Antibody Fv edits against a DUF2314 domain-containing protein

This site on a DUF2314 domain-containing protein from Hyphomicrobiales mixes acidic, basic and nonpolar side chains across helices, strands and loops. A binder has to cover the nonpolar surface without stranding the charges beside it. Every structure and outcome here comes from computation, and none is measured by experiment.

Target sequence: MSLRHAGAVLALGLCLTGTPAQADNIVKAPQNDRELAVAAGKAQASLSEFLKTAIPPAPGTGGHAVKVPLRQGGVTEWVWINGLTLKGADTVAGSLGNTPAIVKGFTPGQTIEVKRSEIVDWIYEKNGRMAGGYSVCVLIGRQKGAAGIAELKAAGFACD

Starting Fv: VH: EVQLVESGGGLVQPGGSLRLSCAASGFGLFFADIHWVRQSPGKGLEWVARIEPYEDDIRYADSVKGRFTISADTSKNTAYLQMNSLRAEDTAIYYCSRSYLFDQQPLEYWGQGTLVTVSS VL: DIQMTQSPILLSASVGDRVTITCRASQDIYNLLAWYQQRTNGSPRLLIYSASRLHSGVPSRFSGSRSGTDFTLTISSLQPEDIADYYCQQAFDDPYTFGAGTKVEIK

Predicted starting complex, target first:
Amino acid sequence: MSLRHAGAVLALGLCLTGTPAQADNIVKAPQNDRELAVAAGKAQASLSEFLKTAIPPAPGTGGHAVKVPLRQGGVTEWVWINGLTLKGADTVAGSLGNTPAIVKGFTPGQTIEVKRSEIVDWIYEKNGRMAGGYSVCVLIGRQKGAAGIAELKAAGFACD
Amino acid sequence: EVQLVESGGGLVQPGGSLRLSCAASGFGLFFADIHWVRQSPGKGLEWVARIEPYEDDIRYADSVKGRFTISADTSKNTAYLQMNSLRAEDTAIYYCSRSYLFDQQPLEYWGQGTLVTVSS
Amino acid sequence: DIQMTQSPILLSASVGDRVTITCRASQDIYNLLAWYQQRTNGSPRLLIYSASRLHSGVPSRFSGSRSGTDFTLTISSLQPEDIADYYCQQAFDDPYTFGAGTKVEIK
């Protein structure tokens, strides 16, 4: 599972049932997953500072993105959007970075608008070191254990 | 400081093989998409291949599929392009480049390039 | 493959002139277009990404815009150091394709 697809793993709603082999890849939405809910809380607590760094991008920074919900037919898929702009006091707009794995009718580059309150993660890089990505720590920890967490910490992530 | 340094270019006969290296410093290769892009007088800039090192998410241009293999060794922080069955039209300066984690990101960092000449 | 038609191929202008380079995509690529500068004997350098976003460290005289599948790079006041080749690149779908380039020179 690539990091660019980490949001897709989070995308499945509570009520989805899988076939035998595919069901093992289904991951709960943040509000139904305690560790992901904690990660979202950390992201929300620091979101205003992140947005000041992202819009416009601060010197030496890049790769600014936020993780947001796409909702379709009772399914929620969590995706990363980049190219961030502010639309009023409470709305962030960005470009969809990856093709969603579950929901249909969305394409990369498409503009997505989201309320700030629905943002569950943020990420960027400063001088080669990563910041944010609290949900990445949770997902990689589950997938790859202590070795994955060590690689994330070496890259700059604050994984507990 | 983020840097990319290509090496391994040279003169090779048609049908031959060559391996290019892209040594990264100032960042971990683990969380970056690495691209190879080549430049020739006849075709200009042409994207060749991409790898996400951690997950081996690999893509190739049709012109090189089956002949070129992109790979990475995260322990050496180095990406590679193995070029087999080389043809005259593969003659170009080969750049490695880095984009941020997600698809559709720009190629923000570029190396200096390494020249590959395929000639009898 | 998505074709990127770039024009003009050659642009001659005076220092201080407003310079415009255009790039047309053969299909919708949304805002997934970047502009690069390449000076003689140099590597490409990112100027603009996401059609209109200025990359860090790039002078503010550079700007980008989009109208449908038409994209424009503008240099508001050409400087001697802006002599270079300029390329657009779509990042919507593989293979990521480039325009043929525009050589900018001073009269």

Numbering is sequential along each chain. Binder residues are marked heavy or light, and all others belong to the target. Each candidate is built from, and compared with, the best so far, called the working design.

1. Heavy D33E leaves predicted binding about the same. Heavy Asp33, in CDR-H1, forms a salt bridge with target Arg4, while the longer glutamate finds no lasting partner. Heavy Asp103 also loses its bridge to Arg4, and heavy Phe31 picks up Val136, which may compensate. The edit is not kept.

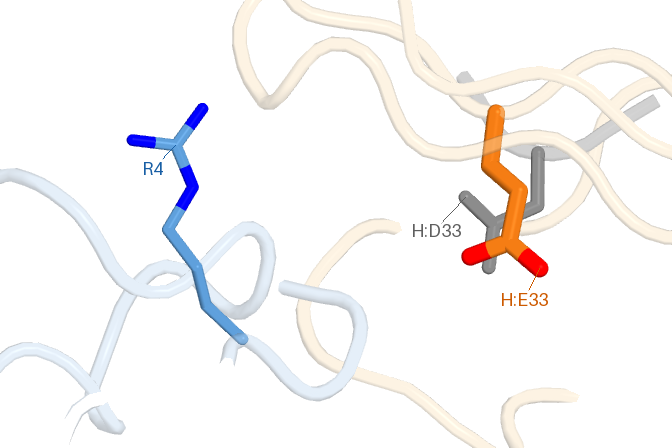
Heavy D33E beside target Arg4, with the old side chain gray, the new one orange and the target blue. Here and below, any dashes link polar atoms that lie close in one sampled model; the text goes by what most predictions agree on, which may be fewer bonds.

2. With heavy E55T, heavy L101D and light R53L, predicted binding is far weaker. Beforehand, heavy Glu55 hydrogen-bonds to the Met1 backbone, light Arg53 rests on Gly83, and heavy Leu101 grazes Leu3, Arg4, Ile123 and Met130. The candidate cannot be placed reliably and is dropped. A carboxylate among mostly nonpolar neighbours may be costly, but no edit is tested alone.

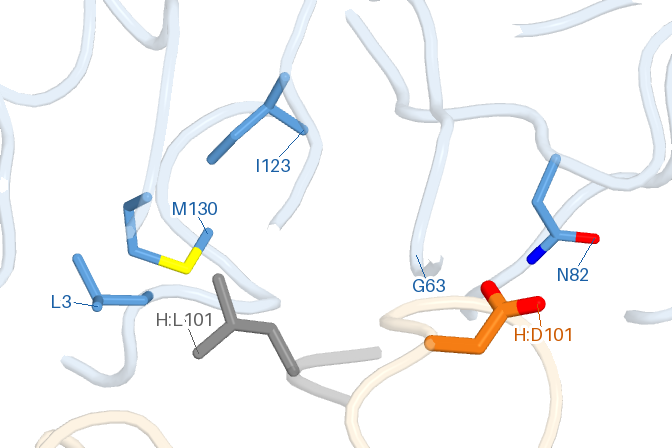
Heavy L101D, laid onto the earlier pose, with target Leu3, Ile123 and Met130.

3. Light S50I comes out level in the prediction. The CDR-L2 serine has no regular partner, whereas isoleucine lies against Asn82 and Ser95. Heavy Tyr54 and heavy Glu55 also gain contacts near the target's N-terminus. The extra contacts bring no clear benefit, and serine stays.

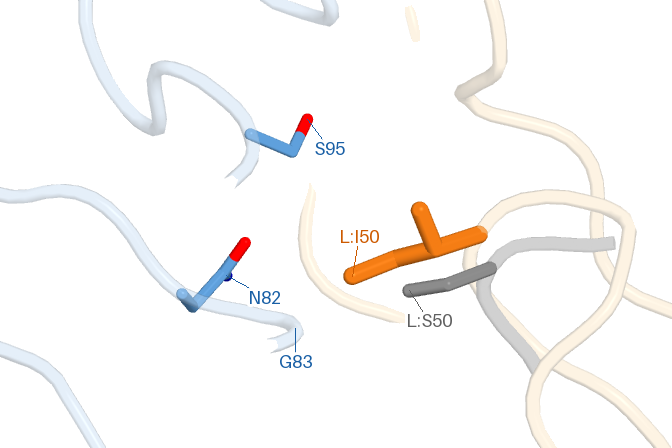
Light S50I with target Asn82, Gly83 and Ser95.

4. Heavy F30Y, F102Y and D103H together fall far behind in the prediction. In the working design, heavy Phe30 leans on Glu151, heavy Phe102 sits against Ala65, Trp80 and Ile123, and heavy Asp103 pairs with Arg4. A hydroxyl in that nonpolar patch or the loss of the charge pair could be responsible, but there is no trustworthy pose to check. All are discarded.

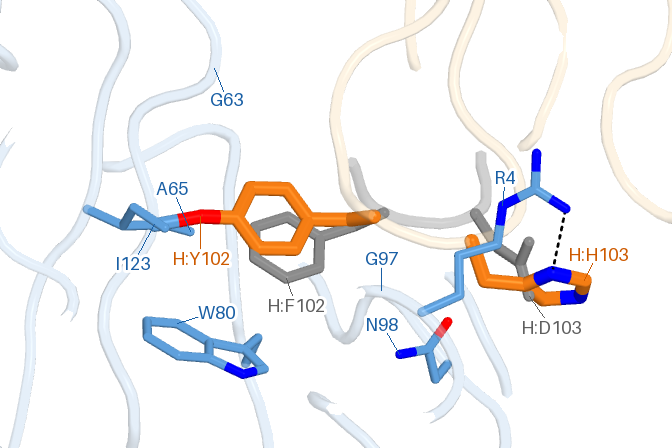
Heavy F102Y and D103H with target Arg4, Ala65, Trp80, Asn98 and Ile123.

5. Heavy E55G, heavy F102Y and light S56A make predicted binding much weaker. Glycine removes the side chain that meets Met1 and Ser2, while light Ser56 only brushes Pro59 and Gly60 to begin with. The new arrangement is uncertain, and nothing is kept. Heavy F102Y recurs from candidate 4, which casts suspicion on its hydroxyl without isolating it.

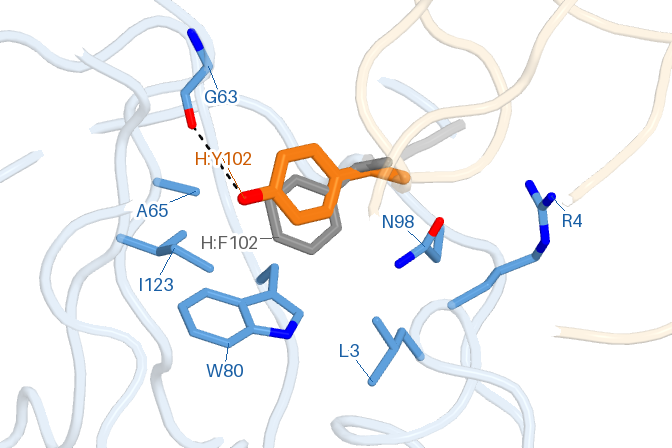
Heavy F102Y with target Ala65, Trp80 and Ile123.

6. Heavy Q104H with light P95V comes out ahead in the prediction. In CDR-H3, histidine meets target Pro108 as glutamine does, and light position 95 has no persistent contact before or after. The heavy Leu101 backbone gains a hydrogen bond to Arg4. A flat ring may suit the proline better, or the light edit may help indirectly. Both enter the working design.

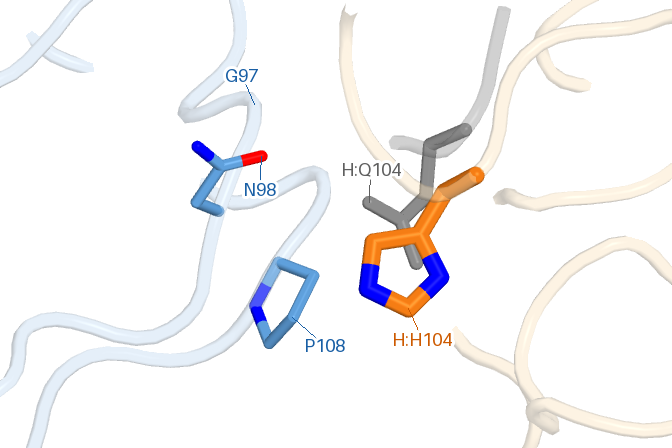
Heavy Q104H with target Gly97, Asn98 and Pro108.

7. Heavy D57E makes little difference to predicted binding. The CDR-H2 aspartate only skims Arg4 in the current pose. Glutamate reaches Ser2, and heavy Glu52 gains contacts with Ser2 and the Leu3 backbone. Either acid seems acceptable, and aspartate remains.

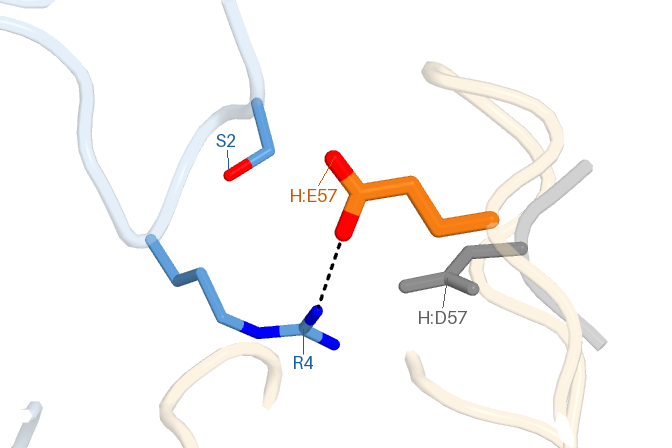
Heavy D57E with target Ser2 and Arg4.

8. After heavy F31E, R98L and D103P, predicted binding is far weaker. The edits put a charge where heavy Phe31 covers Leu3, Glu151, Leu152, Ala155 and Phe157, and remove the charges that link heavy Arg98 to Glu125 and heavy Asp103 to Arg4. Proline may also distort CDR-H3. No dependable pose emerges to separate these possibilities, and the set is rejected.

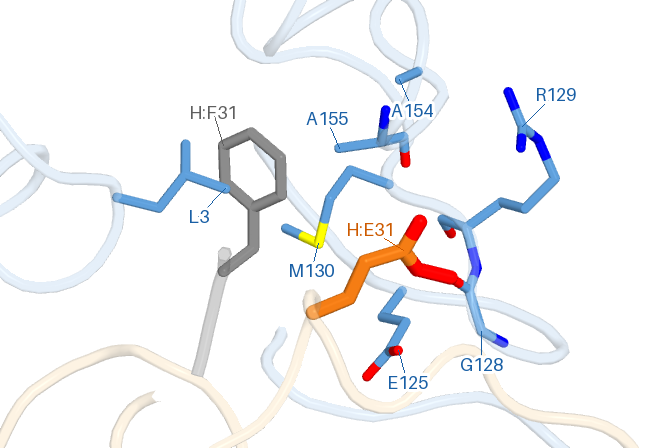
Heavy F31E with target Leu3, Glu125, Met130 and Ala155.

9. Heavy R98Y and Y100H land well behind in the prediction, by a large margin. Tyrosine cannot replace the salt bridge from heavy Arg98 to Glu125, and histidine offers a smaller ring where heavy Tyr100 covers Gly62, Gly63 and Glu125. The new contacts are unresolved, and neither edit is kept. Together with candidate 8, this suggests that Glu125 needs a positive partner.

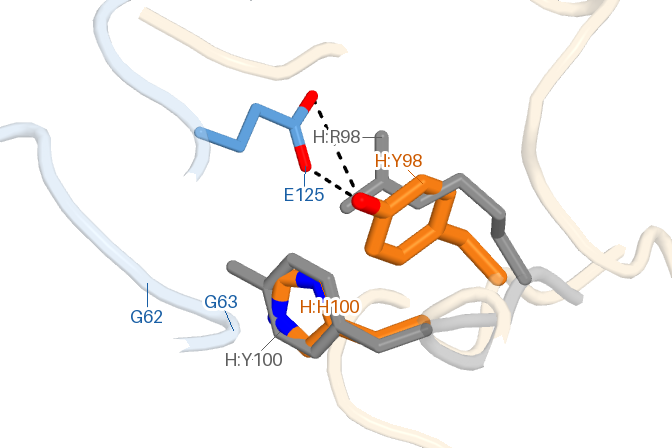
Heavy Y100H and R98Y with target Gly62, Gly63 and Glu125.

10. Heavy G28R makes predicted binding stronger. The CDR-H1 glycine hardly reaches Gly128, whereas arginine forms a salt bridge with Glu151 and lies along Ala154 and Ala155. Its charged tip and aliphatic stem appear to suit this helix, outweighing the lost hydrogen bond from heavy Leu101 to Arg4. The edit is carried forward.

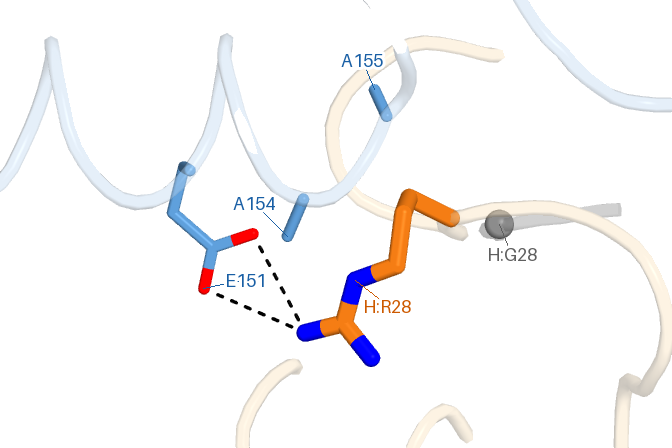
Heavy G28R with target Glu151, Ala154 and Ala155.

11. Combining heavy F30E, F31L and R50G weakens predicted binding. Heavy position 30 loses touch with Glu151, and heavy Leu31 keeps Ala155 but trades Glu151 and Leu152 for Leu3. The pose moves and heavy Arg28 loses its salt bridge, perhaps because the new glutamate repels Glu151. Any relief from removing the positive heavy Arg50 beside Arg4 is insufficient, so the working design stands.

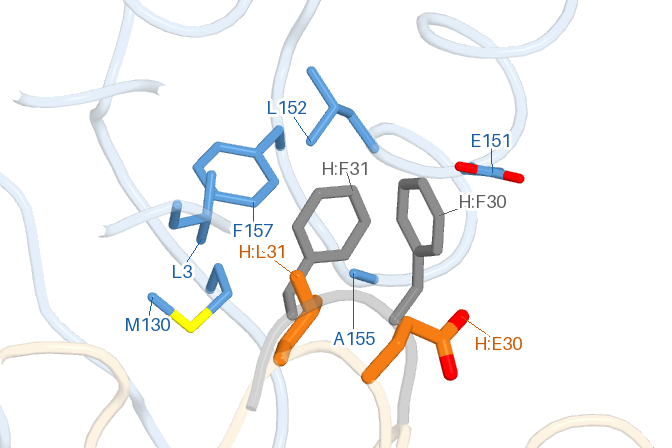
Heavy F31L and F30E with target Leu3, Glu151, Leu152 and Ala155.

12. Heavy L101R, heavy D103N and light R53L roughly tie with the working design in the prediction. As the pose adjusts, heavy position 101 moves from Met130 to Met1 and Ser2. Heavy Asn103 holds Arg4 by a hydrogen bond instead of a salt bridge and still meets Asn98, suggesting that a neutral polar group can serve. Light Leu53 stays on Gly83 without arginine's hydrogen bond, making it an unlikely sole cause of the loss in candidate 2. None is adopted.

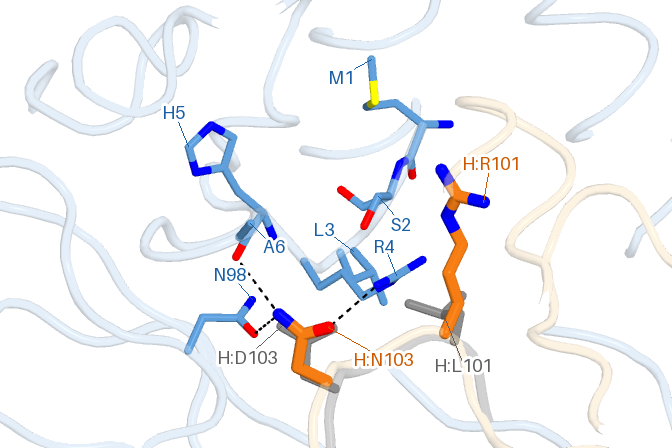
Heavy D103N and L101R with target Met1, Ser2, Arg4 and Asn98.

13. Heavy D57Q plus light N31E comes out behind in the prediction. Heavy Asp57 now bridges to Arg4, a link that glutamine gives up. Light Asn31, in CDR-L1, hydrogen-bonds to target Ser95, while glutamate merely brushes Gly109. Heavy Glu52 pairs with Arg4 in the shifted pose, apparently without making up the difference. Either loss could matter, and both edits are dropped.

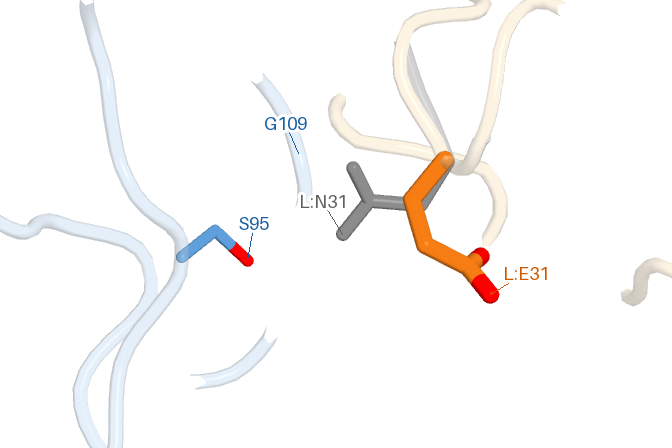
Light N31E with target Ser95 and Gly109.

14. With heavy F31Y, heavy A32K and light F92Y, predicted binding is stronger. The pose changes, and the ring at heavy 31 moves from Glu151, Leu152 and Ala155 to Ile123, Val136 and Phe157. Heavy Lys32 forms a salt bridge with Glu125 where alanine has no partner, and the ring at light 92 moves from Thr107 to Pro108. New hydrogen bonds join heavy Tyr100 to Glu125 and heavy Thr74, in the framework, to Glu151. Charge pairing and nonpolar packing plausibly both contribute, and the edits are kept as a group.

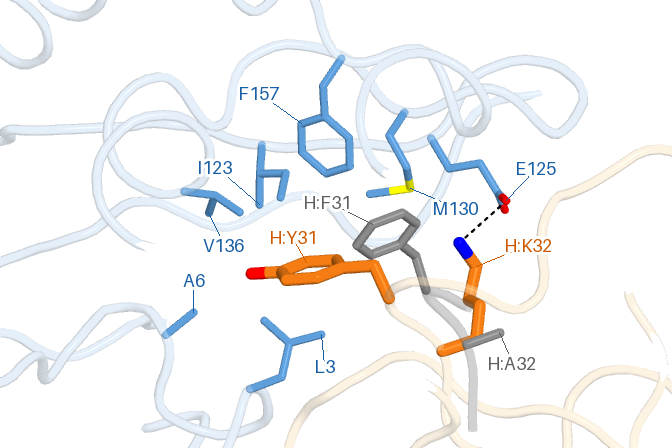
Heavy F31Y and A32K with target Ile123, Glu125, Val136 and Phe157.

Candidate 14 is the best overall, with a confidently modelled interface and far stronger predicted binding than the start. It carries heavy G28R, F31Y, A32K and Q104H, with light F92Y and P95V.

Final Fv: VH: EVQLVESGGGLVQPGGSLRLSCAASGFRLFYKDIHWVRQSPGKGLEWVARIEPYEDDIRYADSVKGRFTISADTSKNTAYLQMNSLRAEDTAIYYCSRSYLFDHQPLEYWGQGTLVTVSS VL: DIQMTQSPILLSASVGDRVTITCRASQDIYNLLAWYQQRTNGSPRLLIYSASRLHSGVPSRFSGSRSGTDFTLTISSLQPEDIADYYCQQAYDDVYTFGAGTKVEIK

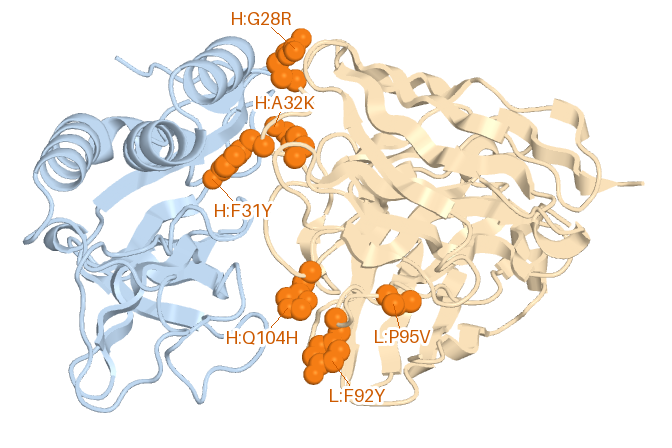
The whole final complex, with the target pale blue, the binder pale orange and side chains that differ from the start as orange spheres.

The predictions favor positive side chains facing the target's acidic residues. Heavy Lys32 and heavy Arg98 pair with Glu125. Heavy Arg28, the only gain traced to a single edit, lies on Ala154 and Ala155, although its bridge to Glu151 is absent from the final model. Around Arg4 they favor acidic or hydrogen-bonding groups: aspartate at heavy 33, 57 and 103, with glutamate tolerated at the first two and asparagine, among other edits, at the last.

Rings carry much of the modelled packing. Heavy Phe30 and heavy Tyr31 cover the region of Leu152, Val136 and Phe157, heavy Tyr100 covers Gly62 and Gly63, and heavy Phe102 meets Ala65 and Trp80. Heavy His104, light Tyr30 and light Tyr92 gather around Pro108.

On the evidence of combined edits only, the predictions disfavor acids at heavy 30, 31 and 101 or light 31, tyrosine at heavy 102, histidine or proline at heavy 103, and removal of the charge at heavy 55, 57 or 98. Extra contact alone, as with isoleucine at light 50, need not improve predicted binding.